Fitting a minibinder to a HigA antidote protein

A binder for this site on the HigA family addiction module antidote protein from Pseudomonadota faced a mixed surface. It had to cover nonpolar side chains while accommodating nearby acids and backbone groups, which are costly to strip of water without offering a new partner.

Target sequence: MAGGPSACPATPASQNRLARAMCVPPRRINEIVHGQRAITADTALRLAHVLGTSAQFWLGLQADYDLEQARQVDMGGMVKLTG

Starting binder, 63 residues: MNFRRLYRLGRRRLKRLRAAHRAGRASRAAVERLKSEVRMLALVVELTGSYPPPAAEEEEEEQ

The binder met the target mainly through two helices. All structures and binding effects described here were computed, and however plausible, none was measured.

The first design combined Met1→Ala and Leu9→Phe and was predicted to be advantageous. Ala1, in the binder's opening loop, stayed against target Tyr65 and gained a backbone hydrogen bond with target Arg37. On the first helix, Phe9 kept target Asp64 and Tyr65 and also reached Glu68. Either the smaller terminus or the broader ring may have helped, and both were carried forward as the working design.

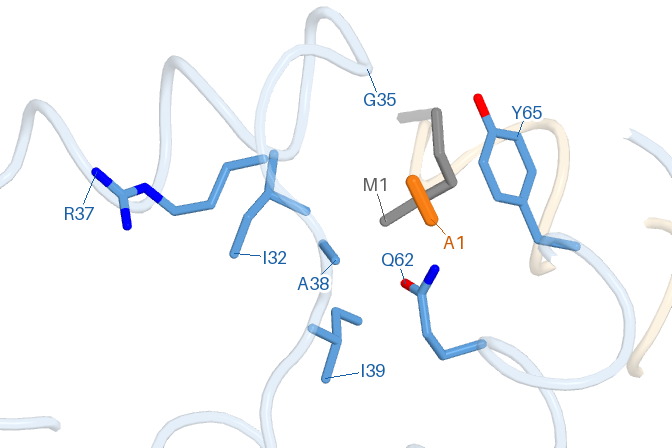
Met1→Ala, with the old side chain gray, the new one orange, and target residues including Arg37 and Tyr65 blue. The close-ups each come from a single predicted structure, whose polar contacts are dashed; only those that persist from model to model count as bonds in the text.

Val44→Asn with Thr48→Val, on the second helix, was predicted to be damaging. Position 44 still touched target Leu51, and position 48 target Gln15 and Val33. Unchanged partners explained little, though a polar amide may be a poor neighbor for leucine.

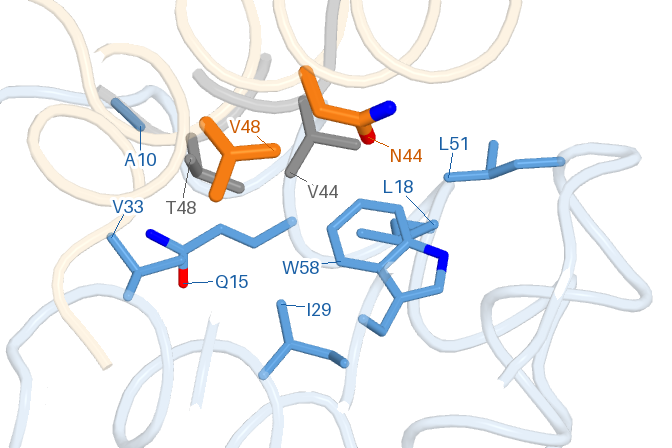
Val44→Asn and Thr48→Val near target Gln15, Val33 and Leu51.

For Phe3→Leu and Glu37→Pro, the prediction was severely damaging. Leu3, on the first helix, lost target Ile32 and Trp58. Pro37, on the second, lost target Thr53 and the glutamate's hydrogen bonds to target Ser54. Lacking a backbone NH, proline may also have strained its helix.

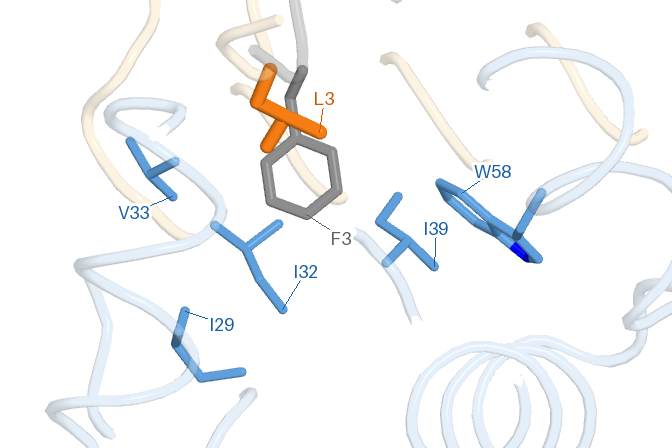
Phe3→Leu near target Ile32, Val33 and Trp58.

Leu6→Ala together with Phe9→Leu was predicted to be very damaging. Ala6 kept target Leu61 but fell short of Ile39, while Leu9 held only target Tyr65. Shrinking both side chains probably left the first helix burying too little surface.

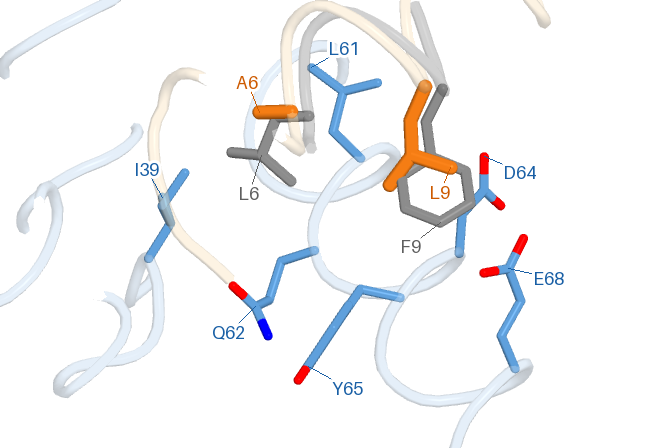
Leu6→Ala and Phe9→Leu near target Ile39, Leu61 and Tyr65.

Pairing Phe3→His with Glu37→Asp was predicted to do heavy damage. The more polar His3 retained only target Val33. Aspartate kept the charge but, one carbon shorter, missed the hydrogen bonds to target Ser54. The binder also shifted, and its Ala1 left target Arg37 and Tyr65.

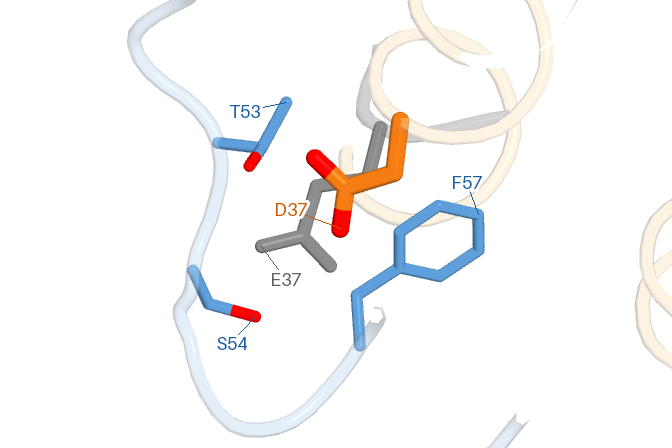
Glu37→Asp beside target Thr53, Ser54 and Phe57.

Asn2→Ser and Ser36→Arg were predicted to be advantageous. Ser2 gave up a hydrogen bond to the backbone of target Val33, and Arg36 had no lasting partner on the target. Binder Ala1 switched its backbone hydrogen bond from target Arg37 to Gln62. These contacts did not clearly explain the gain, but both replacements joined the working design.

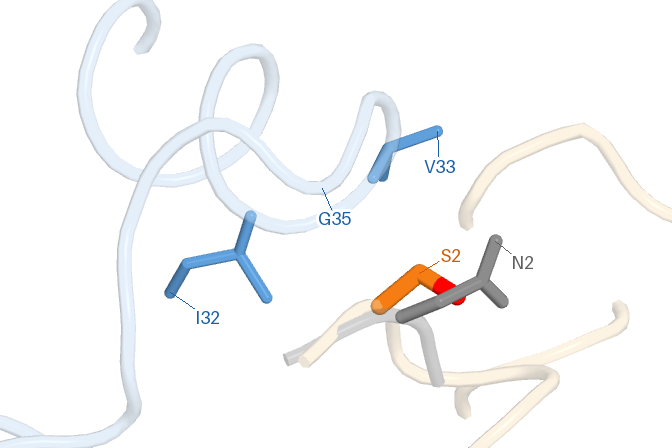
Asn2→Ser near target Ile32, Val33 and Gly35.

Arg4→Tyr with Leu41→Ala was predicted to be tolerated, with little change, and was not adopted. Neither residue at position 4 engaged the target steadily. Ala41, on the second helix, still touched target Phe57 and Trp58, suggesting that leucine's bulk was dispensable there.

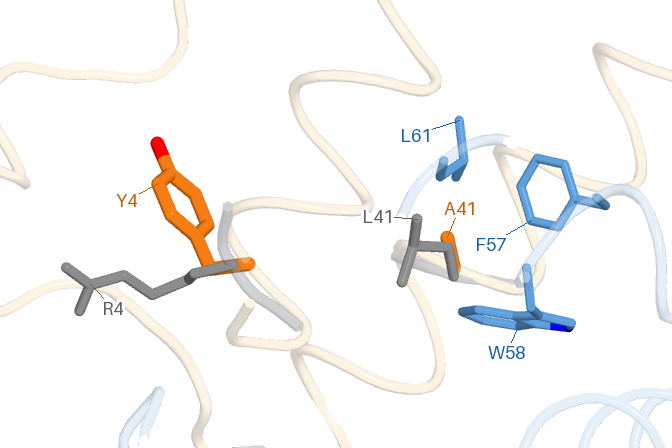
Arg4→Tyr and Leu41→Ala, shown with target Phe57, Trp58 and Leu61.

The replacements Ala1→Trp and Thr48→Trp were predicted to be highly damaging. Trp1 lost the hydrogen bond to target Gln62. Trp48 added target Leu18 and Ile29, but the binder moved, and its Arg12 lost a salt bridge to target Glu68. Making room for the large rings may have disturbed the wider fit.

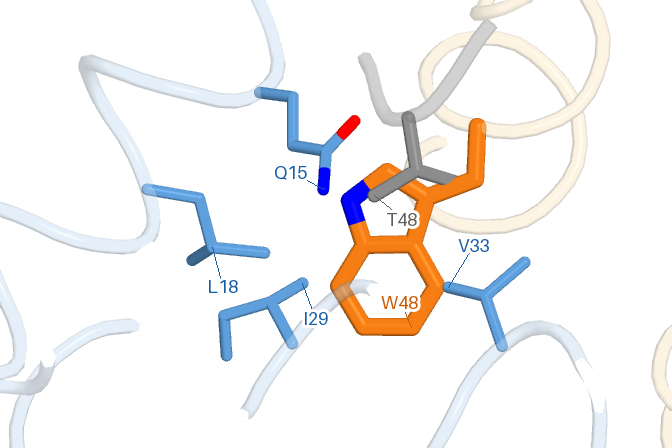
Thr48→Trp among target Gln15, Leu18, Ile29 and Val33.

Leu41→Phe plus Leu47→Tyr came out as damaging in the prediction. Phe41 added target Leu61, and position 47, previously in faint contact, made backbone hydrogen bonds to target Ser14 and Gln15. However, binder Ala1 lost target Gln62 and binder Phe3 lost target Trp58, perhaps outweighing those gains.

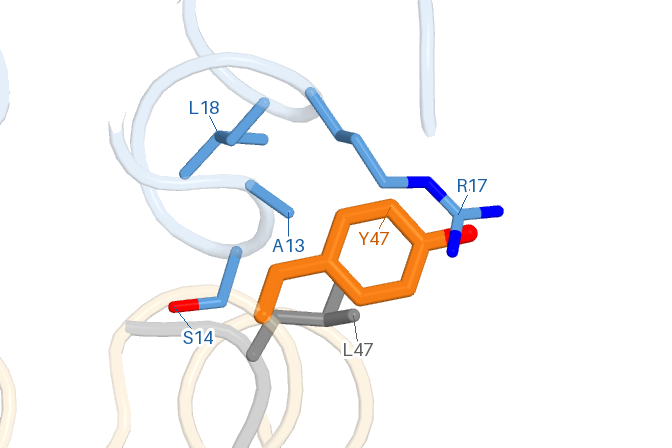
Leu47→Tyr near target Ser14, Arg17 and Leu18.

Glu37→Leu and Met40→Phe were predicted to be strongly damaging. Phe40 kept methionine's partners, target Leu51 and Thr53. Leu37 lay against target Phe57 and Leu61, but its side chain could not hydrogen bond to Ser54. On the binder's other helix, Arg12 lost its salt bridge and Arg13 its hydrogen bond to the backbone of target Gly60.

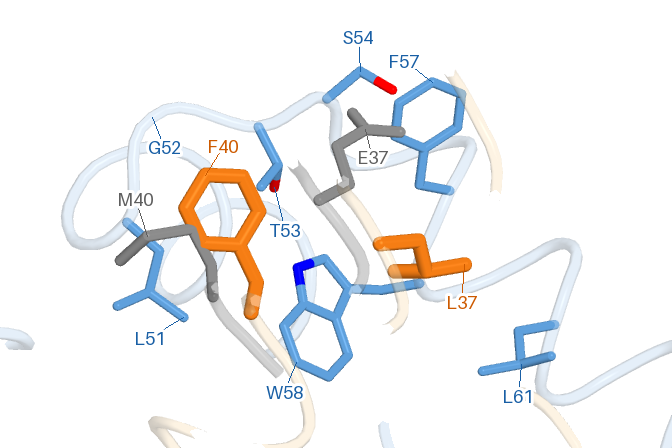
Glu37→Leu and Met40→Phe near target Leu51, Thr53, Ser54 and Phe57.

Next came Phe9→Ile with Glu37→Phe, predicted to be tolerated. Ile9 preserved the ring's contacts and added target Leu61. Phe37 lost the bonds to target Ser54 but stayed against Thr53 and Phe57, so aromatic packing may have compensated. With no clear gain, the working design stood.

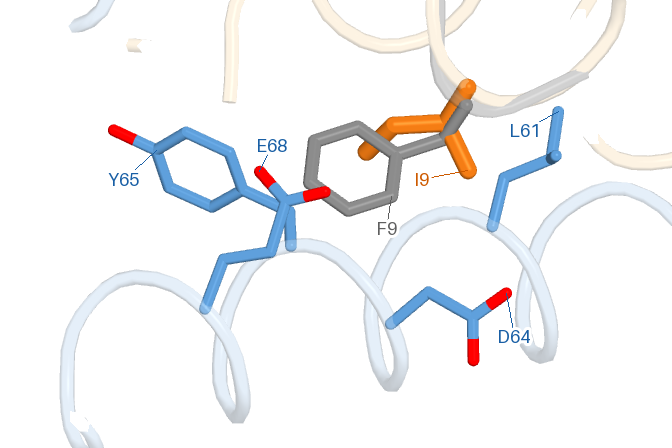
Phe9→Ile near target Leu61, Asp64, Tyr65 and Glu68.

Combining Ala1→Leu and Leu6→Tyr was predicted to be very damaging. Tyr6 formed hydrogen bonds to target Gln62 and the backbone of Ile39, while Leu1 lost its own bond to target Gln62. A buried hydroxyl must repay the cost of leaving water, so the new bonds may have brought little benefit.

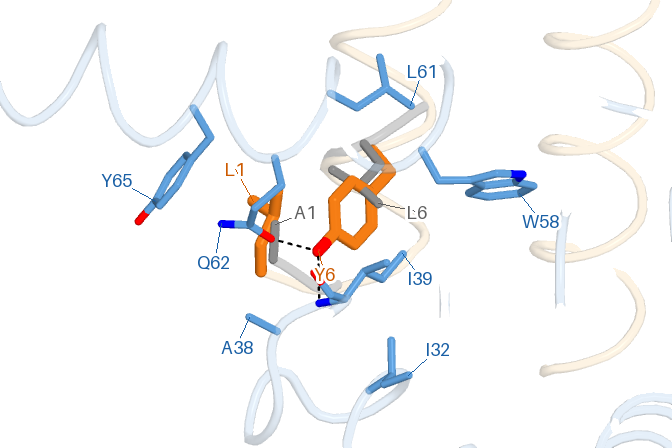
Ala1→Leu and Leu6→Tyr near target Ile39, Gln62 and Tyr65.

Phe3→Trp and Arg5→Lys were predicted to be roughly neutral and were not kept. Trp3 held target Ile32 and Val33, traded Trp58 for Ile29, Ile39 and Leu47, and hydrogen bonded to the backbone of Ile29. This nonpolar patch apparently had room for a larger ring. Lys5 rested on target Tyr65, as arginine had.

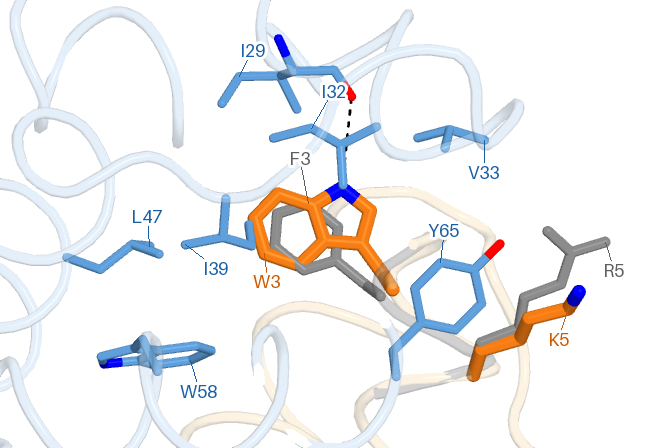
Phe3→Trp and Arg5→Lys with target Ile29, Ile32, Val33 and Tyr65.

With Ala1→Gly and Phe9→Ala, the predicted effect was severely damaging. Gly1 only grazed the target, Ala9 lost target Asp64, Tyr65 and Glu68, and the salt bridge from binder Arg12 disappeared. Too little side chain probably remained to hold this region in place.

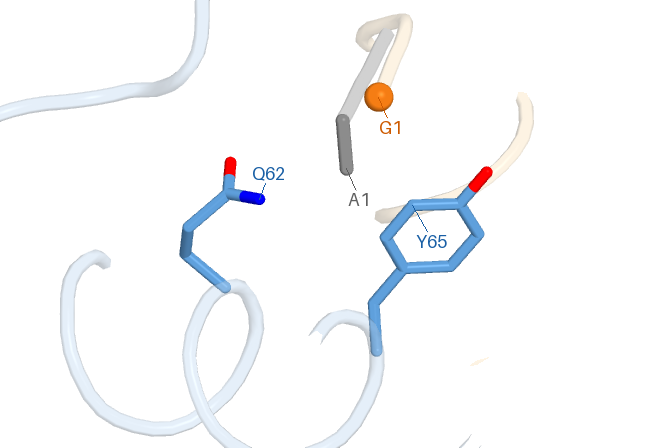
Ala1→Gly beside target Gln62 and Tyr65.

Ala1→Tyr alongside Glu37→Val was predicted to be highly damaging. The old residues had hydrogen bonded to target Gln62 and Ser54, respectively. The new binder could not be placed reliably, leaving no contacts to interpret.

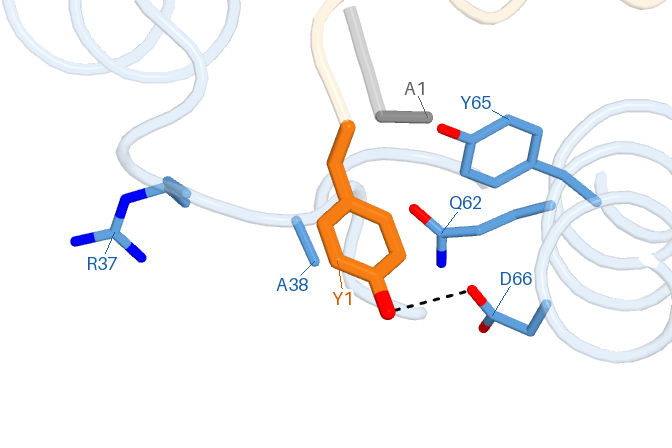
Ala1→Tyr with target Arg37, Gln62 and Tyr65.

Arg12→Glu and Glu37→Trp were predicted to be tolerated, without enough change to displace the working design. Reversing the charge removed the salt bridge to target Glu68, which therefore seemed nonessential. Trp37 lay across target Thr53, Ser54 and Phe57, its broad face possibly making up for the lost hydrogen bonds.

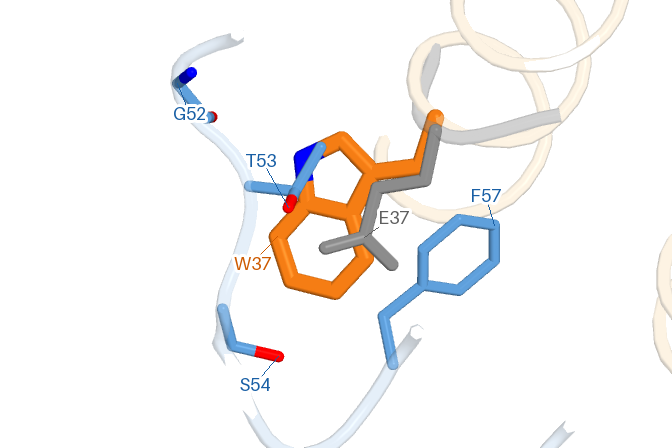
Glu37→Trp beside target Thr53, Ser54 and Phe57.

For Glu37→Val with Leu47→Val, heavy damage was predicted. Position 47 remained peripheral, while Val37 kept only target Phe57. Binder Arg12 and Arg13 also lost their respective bonds to target Glu68 and Gly60. Valine is short and a modest helix former, so it may have suited position 37 poorly.

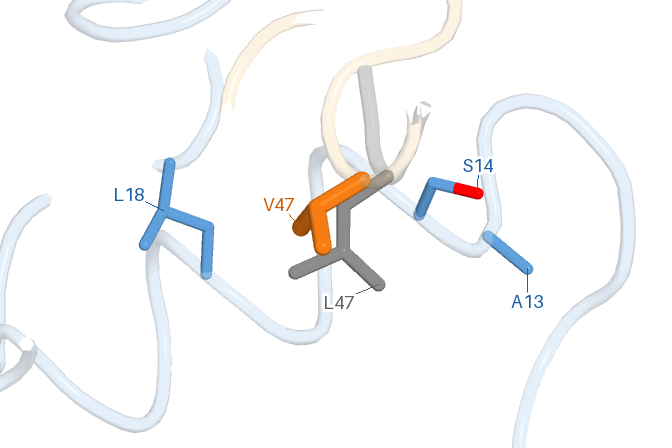
Leu47→Val near target Ala13, Ser14 and Leu18.

Ala1→Glu and Gly10→Trp were predicted to be strongly damaging. No dependable binding arrangement emerged, so the cause was uncertain. Binder Gly10 had just brushed target Leu61, and a tryptophan there may have lacked room.

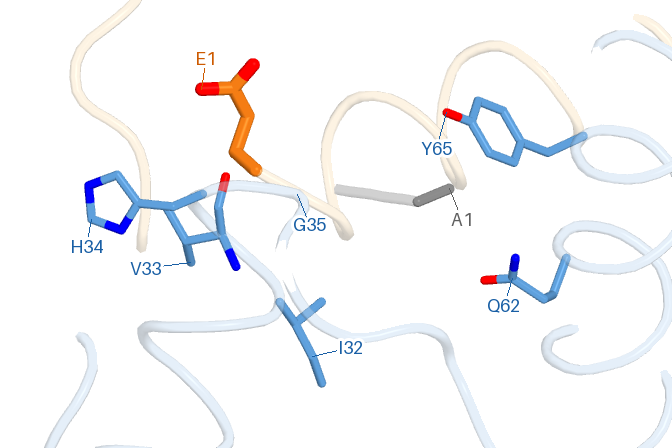
Ala1→Glu laid onto the working design's pose, near target Val33, Gln62 and Tyr65.

Ser2→Met with Phe9→Leu was predicted to be damaging. Met2 gained contacts with target Ile32, Ile39 and Tyr65 and a backbone hydrogen bond with Val33. But binder Ala1 lost its partners, Phe3 left target Trp58, and Leu9 no longer reached target Glu68. The methionine may have gained at its neighbors' expense.

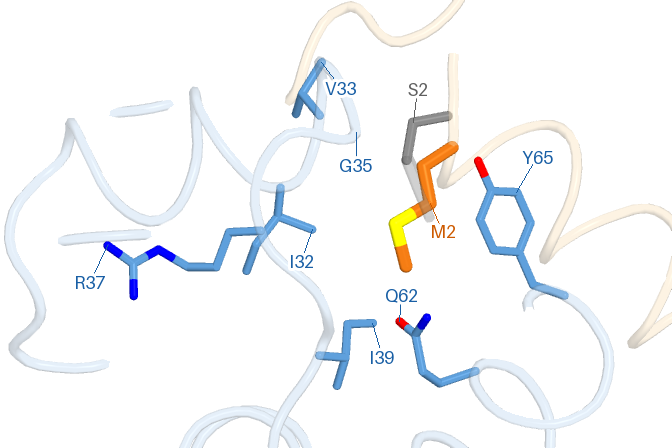
Ser2→Met near target Ile32, Val33, Ile39 and Tyr65.

The best design overall carried Met1→Ala, Asn2→Ser, Leu9→Phe and Ser36→Arg. It was predicted to be far better than the start, with a confidently modelled interface.

Its sequence: ASFRRLYRFGRRRLKRLRAAHRAGRASRAAVERLKREVRMLALVVELTGSYPPPAAEEEEEEQ

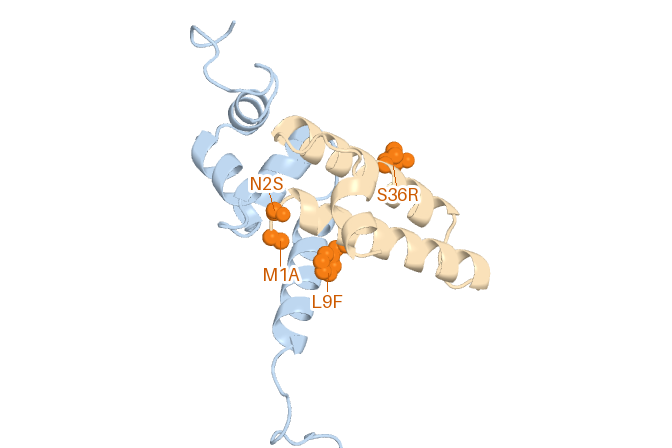
The final complex, with the target pale blue, the binder pale orange, and side chains changed from the start as orange spheres.

Because replacements came in pairs, the preferences at single positions remained inferences. The predictions favored alanine at binder position 1, a large aromatic at 3 against target Ile32 and Val33, and leucine at 6 against target Ile39 and Leu61. At 9 they favored phenylalanine, or accepted isoleucine, spanning target Asp64, Tyr65 and Glu68. Binder Arg12 and Arg13 paired with those acids, although Arg12 appeared replaceable.

On the second helix, the predictions favored nonpolar side chains around target Leu51, Phe57 and Trp58, with threonine retained at binder position 48. Position 37 did best with glutamate bonded to target Ser54, or with a broad aromatic covering target Thr53 and Phe57. The predictions argued against proline, aspartate, leucine or valine there, against glycine or large residues at position 1, and against trimming positions 3, 6 and 9. Added contacts offered no predicted gain when they came at the cost of the surrounding fit.